Editing a nanobody against FlgA

The target was the flagella basal body P-ring formation protein FlgA from Rhodobacterales.

Target sequence: MQRLVLLCLAAFLAAPPARAGTVVPARPIRGQSILTAGDLTLSDADTPGALSSIEEAVGKEAKVTLYTGRPILVNQIGEPALVERNQLVRMTYADGRLSITAEGRALDRAGVGEEVRVMNLTSRQVVTGQVTPRGGVMVAR

Starting nanobody, numbered sequentially along the chain: QVQLVESGGGLVQVGGSLRLSCVVSGSISDNSFLGWYRQAPGKRREMVADIDSGGNTEYAGSVKGRFTISRDNAKKTSYLQMNNVKPEDTGVYYCRLVQYRGYWGQGTQVTVSS

Modelled complex:
């Protein structure tokens, strides 16, 4: 009796880990806008590749317009842009103890830690680097 | 594989002090940024401070003069000294490493109470 009651109570209290639902916009969200908790809600839908955590989405940038009630895919959001397309940026080519700086023009919109293509204005070469917290681009040699 | 583990969060009284630590496991580039970000409920994650490998720092205006970031390259650790804390400093604090990739910690809760 005591063990059966404990099992029943545990079964009642130990629901299986709820999968977070699918995150959907509660209202239309324009591309390049920053997501807030008030923009988002959960849906019962189960869509492959869809975002499942509102907390993970808050503070990210919508990379495309997001439509009310449609699942938000993980690739439709990203870091808020710190570098804009056509922006002049300081490029740093670093290899251990040496660093060389150059002026470049960003070819992509990107946030901190994201990859960005940059044209080196001196050499005309296009390279890929990573956006730094200071708004520059760090290029691996 | 690089991982970041924050510690030192908790409850602190208004006007008090708290020190956060972030330990990096794995390799750190000689050209890297260690930073602290925070997120209050319902708000976006915002930069608090960062420090490059040469020790140059930047701060959010809201924490200048109250918070100090430092790093110990030998221990692969960054610290955030939070002094004279205010209720608006409440949130989850995340460590960030930016080098050839960006990395985040899991976050540590800081709650400022009166």
């Amino acid at each position: 009796m005591q063990r059966l009651v404990l099992l029943c109570l545990a079964a009642f209290l130990a629901a299986p880990p709820a999968r977070a639902g699918t995150v959907v916009p509660a209202r239309p969200i324009r591309g390049q806008s920053i997501l807030t908790a008030g923009d988002l809600t959960l849906s019962d839908a189960d869509t492959p590749g869809a975002l499942s955590s509102i907390e993970e989405a808050v503070g990210k940038e919508a990379k495309v317009t997001l439509y009310t009630g449609r699942p938000i895919l993980v690739n439709q959001i990203g870091e808020p842009a710190l570098v804009e397309r056509n922006q002049l940026v300081r490029m740093t080519y670093a290899d251990g103890r040496l660093s060389i700086t150059a002026e470049g023009r960003a070819l992509d919109r990107a946030g901190v830690g994201e990859e960005v293509r940059v044209m080196n204005l001196t050499s005309r070469q296009v390279v890929t680097g990573q956006v730094t917290p200071r708004g520059g681009v760090m290029v691996a040699r | 594989q690089v991982q970041l583990v924050e510690s030192g969060g908790g409850l602190v009284q208004v006007g008090g002090s708290l020190r956060l630590s972030c330990v990096v496991s794995g390799s750190i580039s000689d050209n890297s940024f260690l930073g602290w970000y925070r997120q209050a409920p319902g708000k976006r994650r915002e930069m608090v401070a960062d420090i490059d490998s040469g020790g140059n720092t930047e701060y959010a205006g809201s924490v200048k003069g109250r918070f100090t970031i430092s790093r110990d390259n030998a221990k692969k650790t960054s610290y955030l000294q939070m002094n004279n804390v205010k209720p608006e400093d409440t949130g989850v604090y995340y460590c960030r490493l930016v080098q050839y990739r960006g990395y985040w910690g899991q976050g540590t809760q800081v709650t400022v109470s009166s």

All structures and all gains or losses in binding described here are computational predictions, and none was checked by experiment.

1. The first design made the edit V98->T in the binder's CDR3, where the valine packed against the target's P133. Relative to the starting nanobody, this was expected to reduce affinity. The variant could not be placed reliably on the target, so there were no new contacts to read. Threonine keeps the shape of valine but trades a methyl for a hydroxyl, which suggests that the site beside the proline ring prefers a nonpolar group.

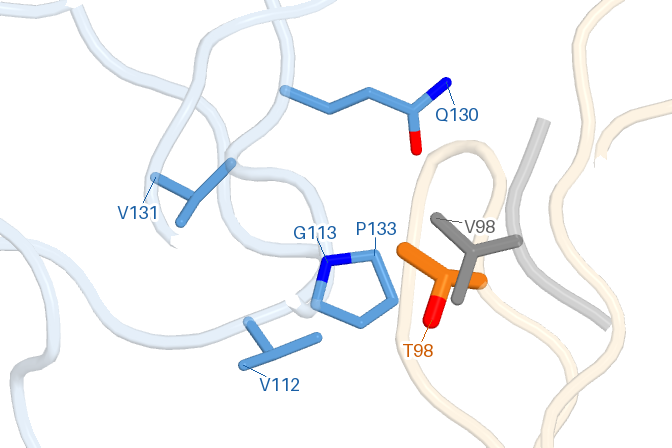
Binder edit V98->T near the target's V112, Q130 and P133, with the old side chain gray, the new one orange and target residues blue. Dashes in these pictures mark polar contacts in a single prediction; the discussion ignores those that don't recur across predictions.

2. Two CDR3 edits came together, R96->K and Y100->K. R96 packed on the target's V112 and hydrogen-bonded to its backbone. Y100 bonded to the backbone of the target's A94, lay against A140 and made a main-chain hydrogen bond to Q130. The pair was expected to reduce affinity, and the start remained the running best. No trustworthy pose emerged, and this design alone could not show which lysine was responsible.

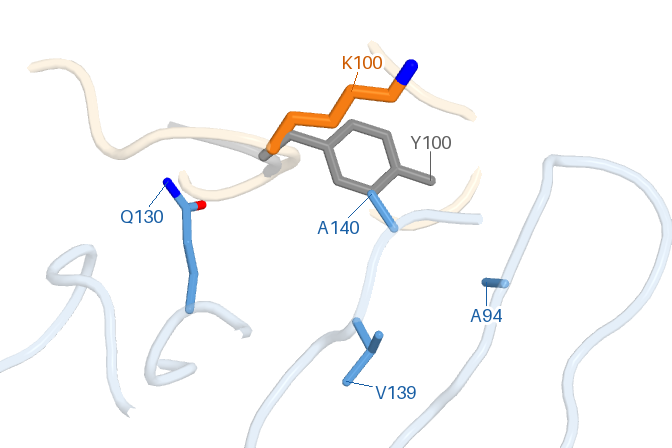
Binder edit Y100->K, with the target's A94, Q130, V139 and A140.

3. R96->G removed the whole binder side chain that lay along the target's V112 and bonded to its backbone. A reduction in affinity was expected, and the edit was dropped. The binding mode became uncertain. Glycine can supply neither the packing nor the side-chain hydrogen bond, so it probably left this part of the interface empty.

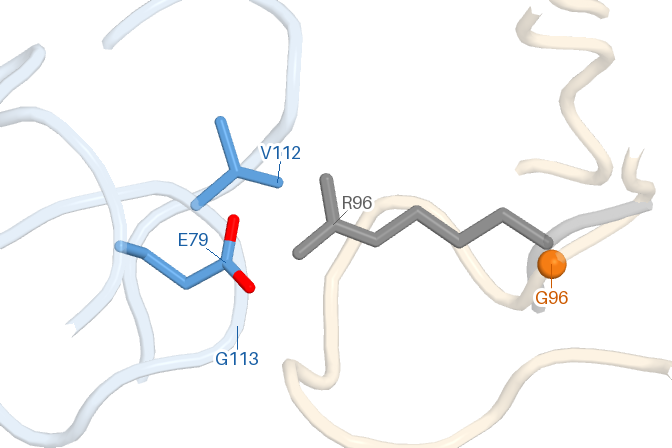
Binder edit R96->G, superimposed on the earlier pose beside the target's E79, V112 and G113.

4. R96->K was then made by itself, keeping a positive charge where the arginine met the target's V112. It was expected to reduce affinity and was not kept. Again the complex was poorly defined. Charge alone was evidently insufficient, perhaps because lysine lacks the reach and the flat guanidinium group of arginine. This edit could also have accounted for the result of design 2.

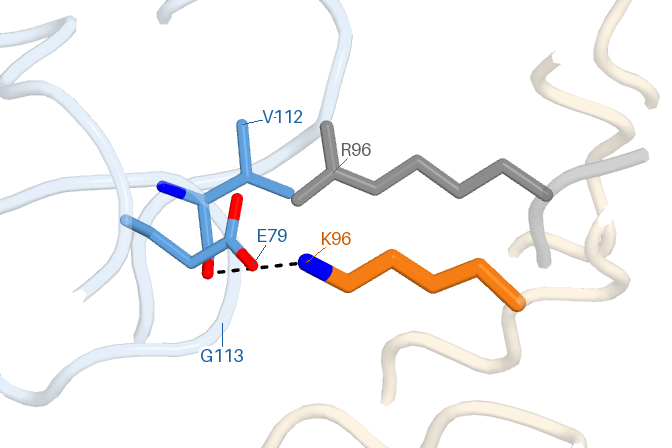
Binder edit R96->K, with the target's E79, V112 and G113.

5. This design paired T57->S in CDR2 with G102->K in CDR3. Both old residues were peripheral, with T57 grazing the target's R134 and G102 just reaching G113 and Q130. Together the edits were expected to reduce affinity, so neither was retained. There was no dependable pose, and such light contacts explain little. A long lysine might have crowded the loop, but its effect could not be separated from that of the serine.

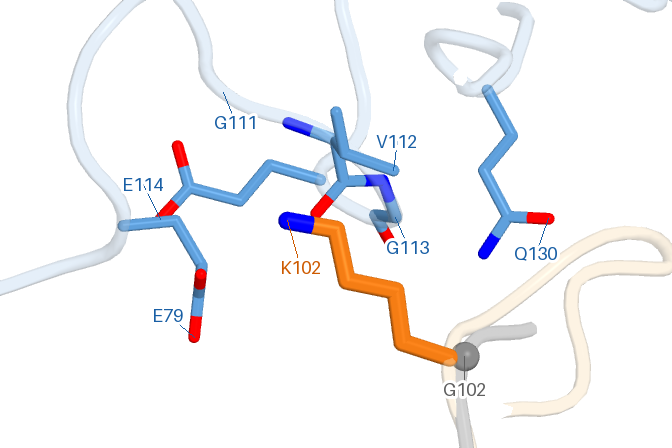
Binder edit G102->K, superimposed on the earlier pose near the target's E79, G113, E114 and Q130.

6. D30->Y and R96->W introduced two aromatic side chains. In CDR1, D30 had rested on the target's G96, while the binder's R96 made its packing contact and hydrogen bond with V112. Affinity was expected to fall, and the running best stood. The nanobody found no well-defined position. A rigid indole may fit poorly where a flexible arginine lay, although the tyrosine could also have contributed.

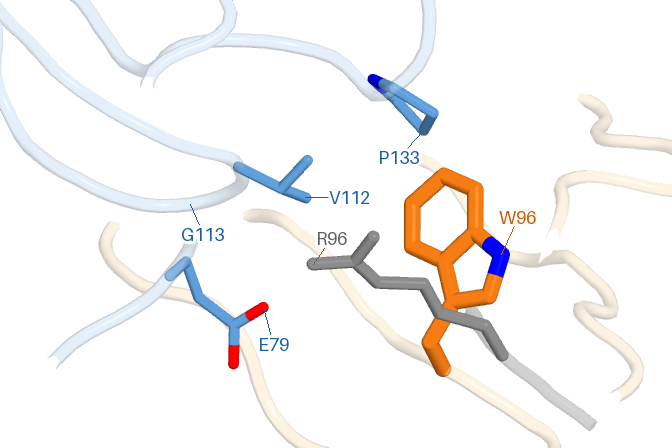
Binder edit R96->W, with the target's E79, V112, G113 and P133.

7. In CDR2, D50->N replaced an aspartate that formed a salt bridge with the target's R134. This edit was expected to reduce affinity and was set aside. No convincing complex was obtained. Because asparagine is nearly the same size and shape as aspartate but neutral, the result pointed to the negative charge as the useful feature.

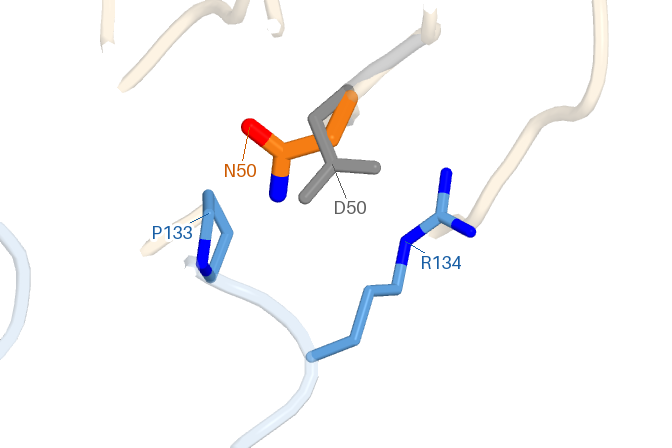
Binder edit D50->N, superimposed on the earlier pose beside the target's P133 and R134.

8. R96->L and V98->L put leucines at the CDR3 positions that contacted the target's V112 and P133, respectively. The expected affinity was about unchanged, and the start stayed as the running best. L96 only brushed V112 and P133, while L98 packed on the target's Q130 and T132. Elsewhere, the binder's D50 gained packing on P133 and its Q39 bonded to the backbone of the target's V58. Against that, the binder's R45 came close to the like-charged target residue K60, and the binder's R44, Y100 and R101 lost their respective contacts with G59, A140 and Q130. The gains and losses seem to have cancelled, so R96 was replaceable in at least this combination.

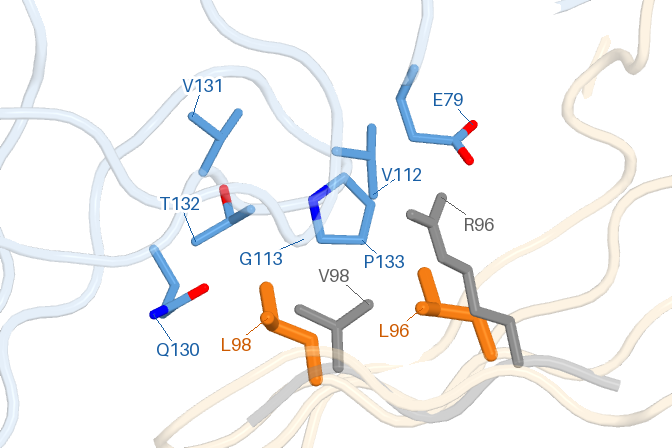
Binder edits V98->L and R96->L, with the target's V112, Q130, T132 and P133.

9. R96->L was next combined with F33->R in CDR1. The phenylalanine had packed across the target's T132, P133 and R134, and R96 had held V112. The combination was expected to reduce affinity and was discarded. Its pose could not be established. An arginine at 33 would remove the ring and bring positive charge near R134, a plausible penalty. However, L96 also lacked the L98 that had accompanied it before, so the cause remained ambiguous.

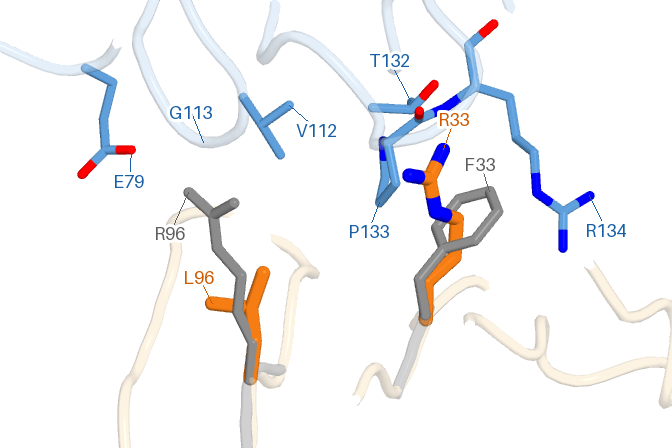
Binder edits F33->R and R96->L, superimposed on the earlier pose near the target's V112, T132, P133 and R134.

10. Y100->R changed the CDR3 tyrosine that contacted the target's A94, Q130 and A140. Little change in affinity was expected, and the edit was not adopted. R100 kept the main-chain hydrogen bond to Q130 but lost the contacts with A94 and A140. At this stage, the position appeared to contribute mainly through its backbone.

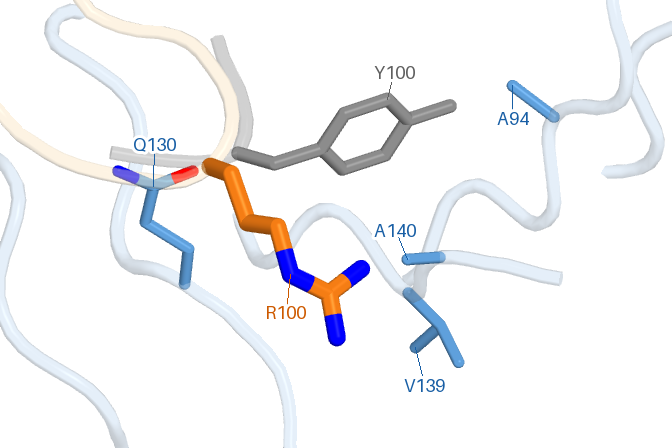
Binder edit Y100->R, with the target's A94, Q130, V139 and A140.

11. V98->I and R101->G were made together in CDR3. V98 sat against the target's P133, and R101 used its main chain to bond to Q130. This design was expected to enhance affinity and became the running best, carrying both edits forward. I98 still packed on P133, and G101 preserved the bond to Q130, which needs no side chain. The binder's F33 picked up the target's M138, while framework residue R44 lost touch with G59. A slightly larger hydrophobe may have filled the site better, or glycine may have let the loop settle, but neither edit was tested alone.

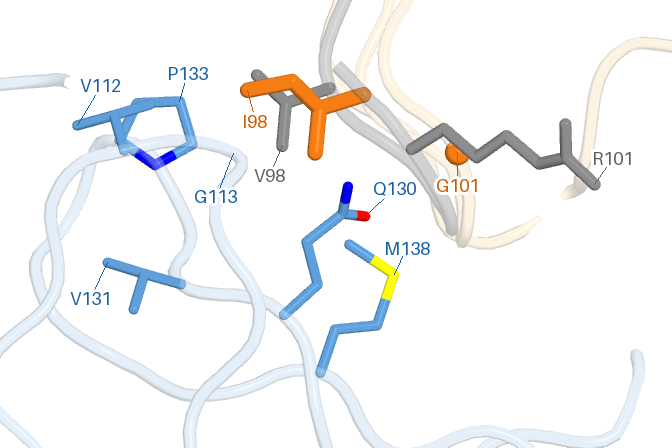
Binder edits V98->I and R101->G, with the target's V112, Q130, P133 and M138.

12. On that background came F33->Y and G102->S. The binder's F33 now covered the target's T132, P133, R134 and M138, whereas G102 made only glancing contact with Q130. Enhanced affinity was expected, and both edits joined the running best. Y33 retained all the packing partners of the phenylalanine, S102 packed on the target's G113, and the binder's R44 regained G59. Keeping the ring while adding a small contact at the edge could explain the gain, though the credit could not be divided.

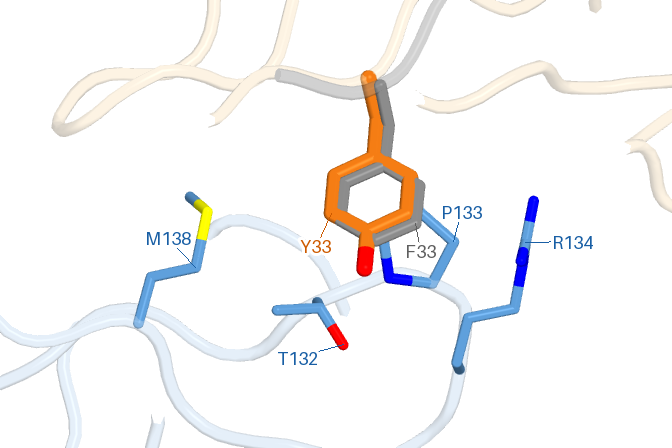
Binder edit F33->Y, with the target's T132, P133, R134 and M138.

13. D50->K and Y100->D were applied next. In the running best, D50 packed on the target's P133 and formed the salt bridge with R134, and Y100 lay on M138, V139 and A140. The pair was expected to reduce affinity greatly and was rejected. No reliable pose remained. Lysine would turn the attraction to R134 into repulsion, and aspartate would put a short, charged group on a nonpolar patch. Either could have mattered.

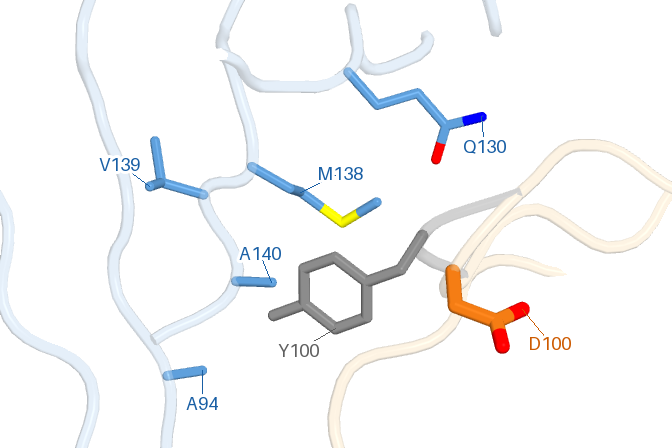
Binder edit Y100->D, superimposed on the earlier pose near the target's Q130, M138, V139 and A140.

14. D50->P and N56->Y altered two CDR2 residues that engaged the target's R134, D50 through its salt bridge and N56 through a main-chain hydrogen bond. A large reduction in affinity was expected, leaving design 12 as the running best. The docking was too uncertain to interpret. Proline removes the charge and could distort the backbone, while the tyrosine's share of the effect was unknown.

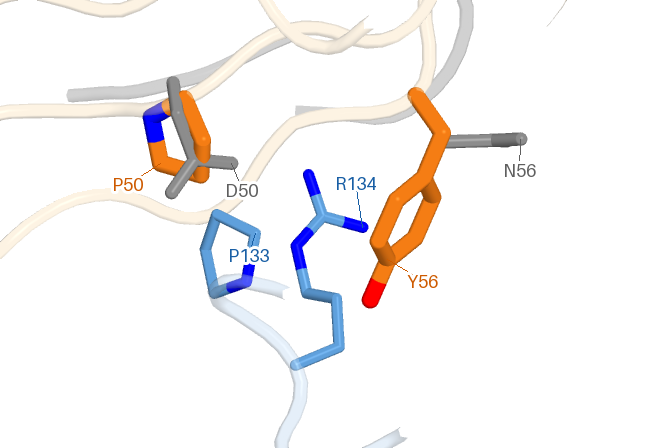
Binder edits D50->P and N56->Y, superimposed on the earlier pose beside the target's P133 and R134.

15. Q99->A shortened a CDR3 residue that had only marginal contact with the target's Q130 and M138. The edit was expected to enhance affinity, and this design became the running best. A99 skimmed the same two residues, so the contacts did not explain the gain. Possibly a small side chain helped the loop seat its neighbours I98 and Y100.

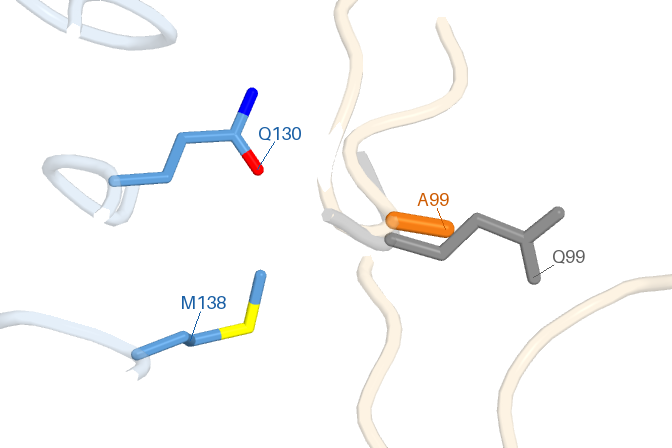
Binder edit Q99->A, with the target's Q130 and M138.

16. D50->Q put a longer, neutral amide in place of the binder's aspartate, which touched the target's P133 and paired with R134. It was expected to reduce affinity sharply and was not carried forward. The nanobody adopted a different pose, in which Q50 merely grazed the target's R85 and N86. Together with design 7, this suggested that the salt bridge helps fix the binding mode and that an amide cannot stand in for it.

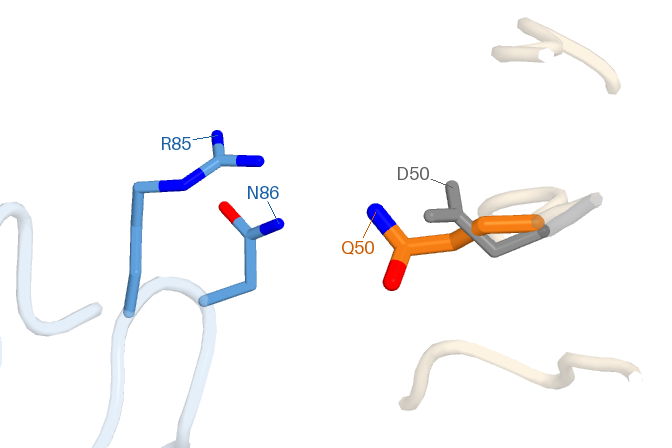
Binder edit D50->Q, with the two designs superimposed beside the target's R85 and N86.

17. Y33->W enlarged the CDR1 ring that spanned the target's T132, P133, R134 and M138. Affinity was expected to drop steeply, so design 15 remained the running best. The pose shifted, and W33 kept T132, P133 and M138 but lost R134. The binder also lost hydrogen bonds from N56 to R134, from R96 to V112 and from Q39 to E55. A new salt bridge from its R96 to the target's E79, and packing of I98 on V112 and Y100 on Q130, apparently did not compensate. The indole was probably too bulky to fit without displacing the surrounding contacts.

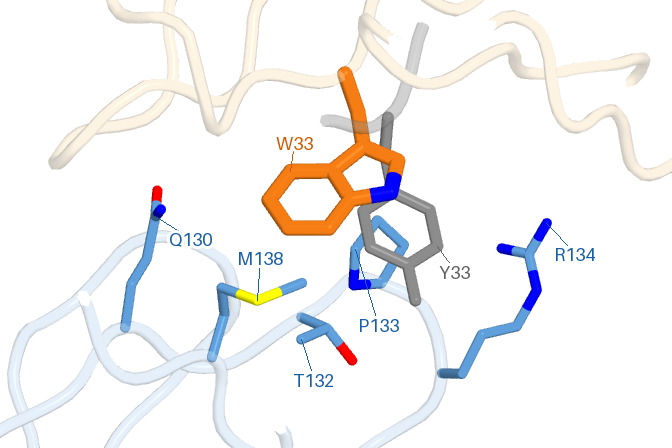
Binder edit Y33->W, with the target's Q130, T132, P133, R134 and M138.

The best design overall was design 15, which carried F33->Y, V98->I, Q99->A, R101->G and G102->S. It was expected to enhance affinity greatly over the start, although its predicted interface was only moderately confident.

Final sequence: QVQLVESGGGLVQVGGSLRLSCVVSGSISDNSYLGWYRQAPGKRREMVADIDSGGNTEYAGSVKGRFTISRDNAKKTSYLQMNNVKPEDTGVYYCRLIAYGSYWGQGTQVTVSS

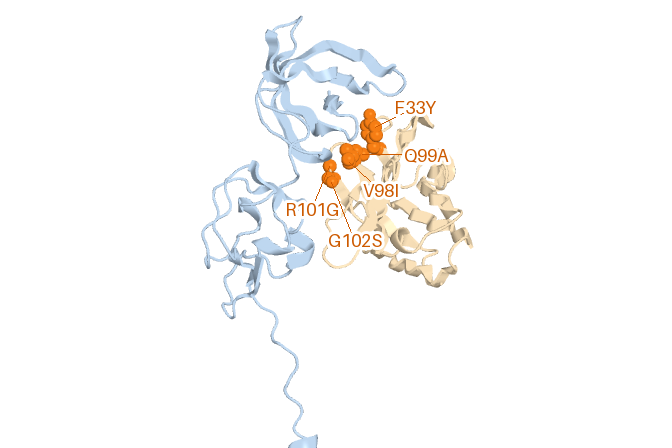
The final complex, with the target pale blue, the binder pale orange and the side chains that differ from the start as orange spheres.

The predictions favor a binder organized around the target's stretch from Q130 to R134. R134 wants an acidic partner at binder position 50, supported by the main-chain bond from N56 and packing from E58. The surface formed by T132, P133, R134 and M138 suits a single aromatic ring at 33, either phenylalanine or tyrosine. Position 98 is best given an aliphatic side chain, with isoleucine packing on Q130 and P133 in the final design. Arginine is the safest choice at 96 for holding the target's V112, since its only tolerated replacement was leucine accompanied by L98.

The binder's main chain at 100 and 101 should stay bonded to the target's Q130, with Y100 covering M138 through A140, although arginine was tolerated at 100 early on. Small residues at 99, 101 and 102 suit the rest of that loop. At the margins, the binder's N31 packs on A94 and M138, and framework residues Q39 and R44 reach E55 and V58. The changes to avoid, on these predictions, are loss of the charge at 50, tryptophan at 33, threonine at 98, and glycine or lysine at 96.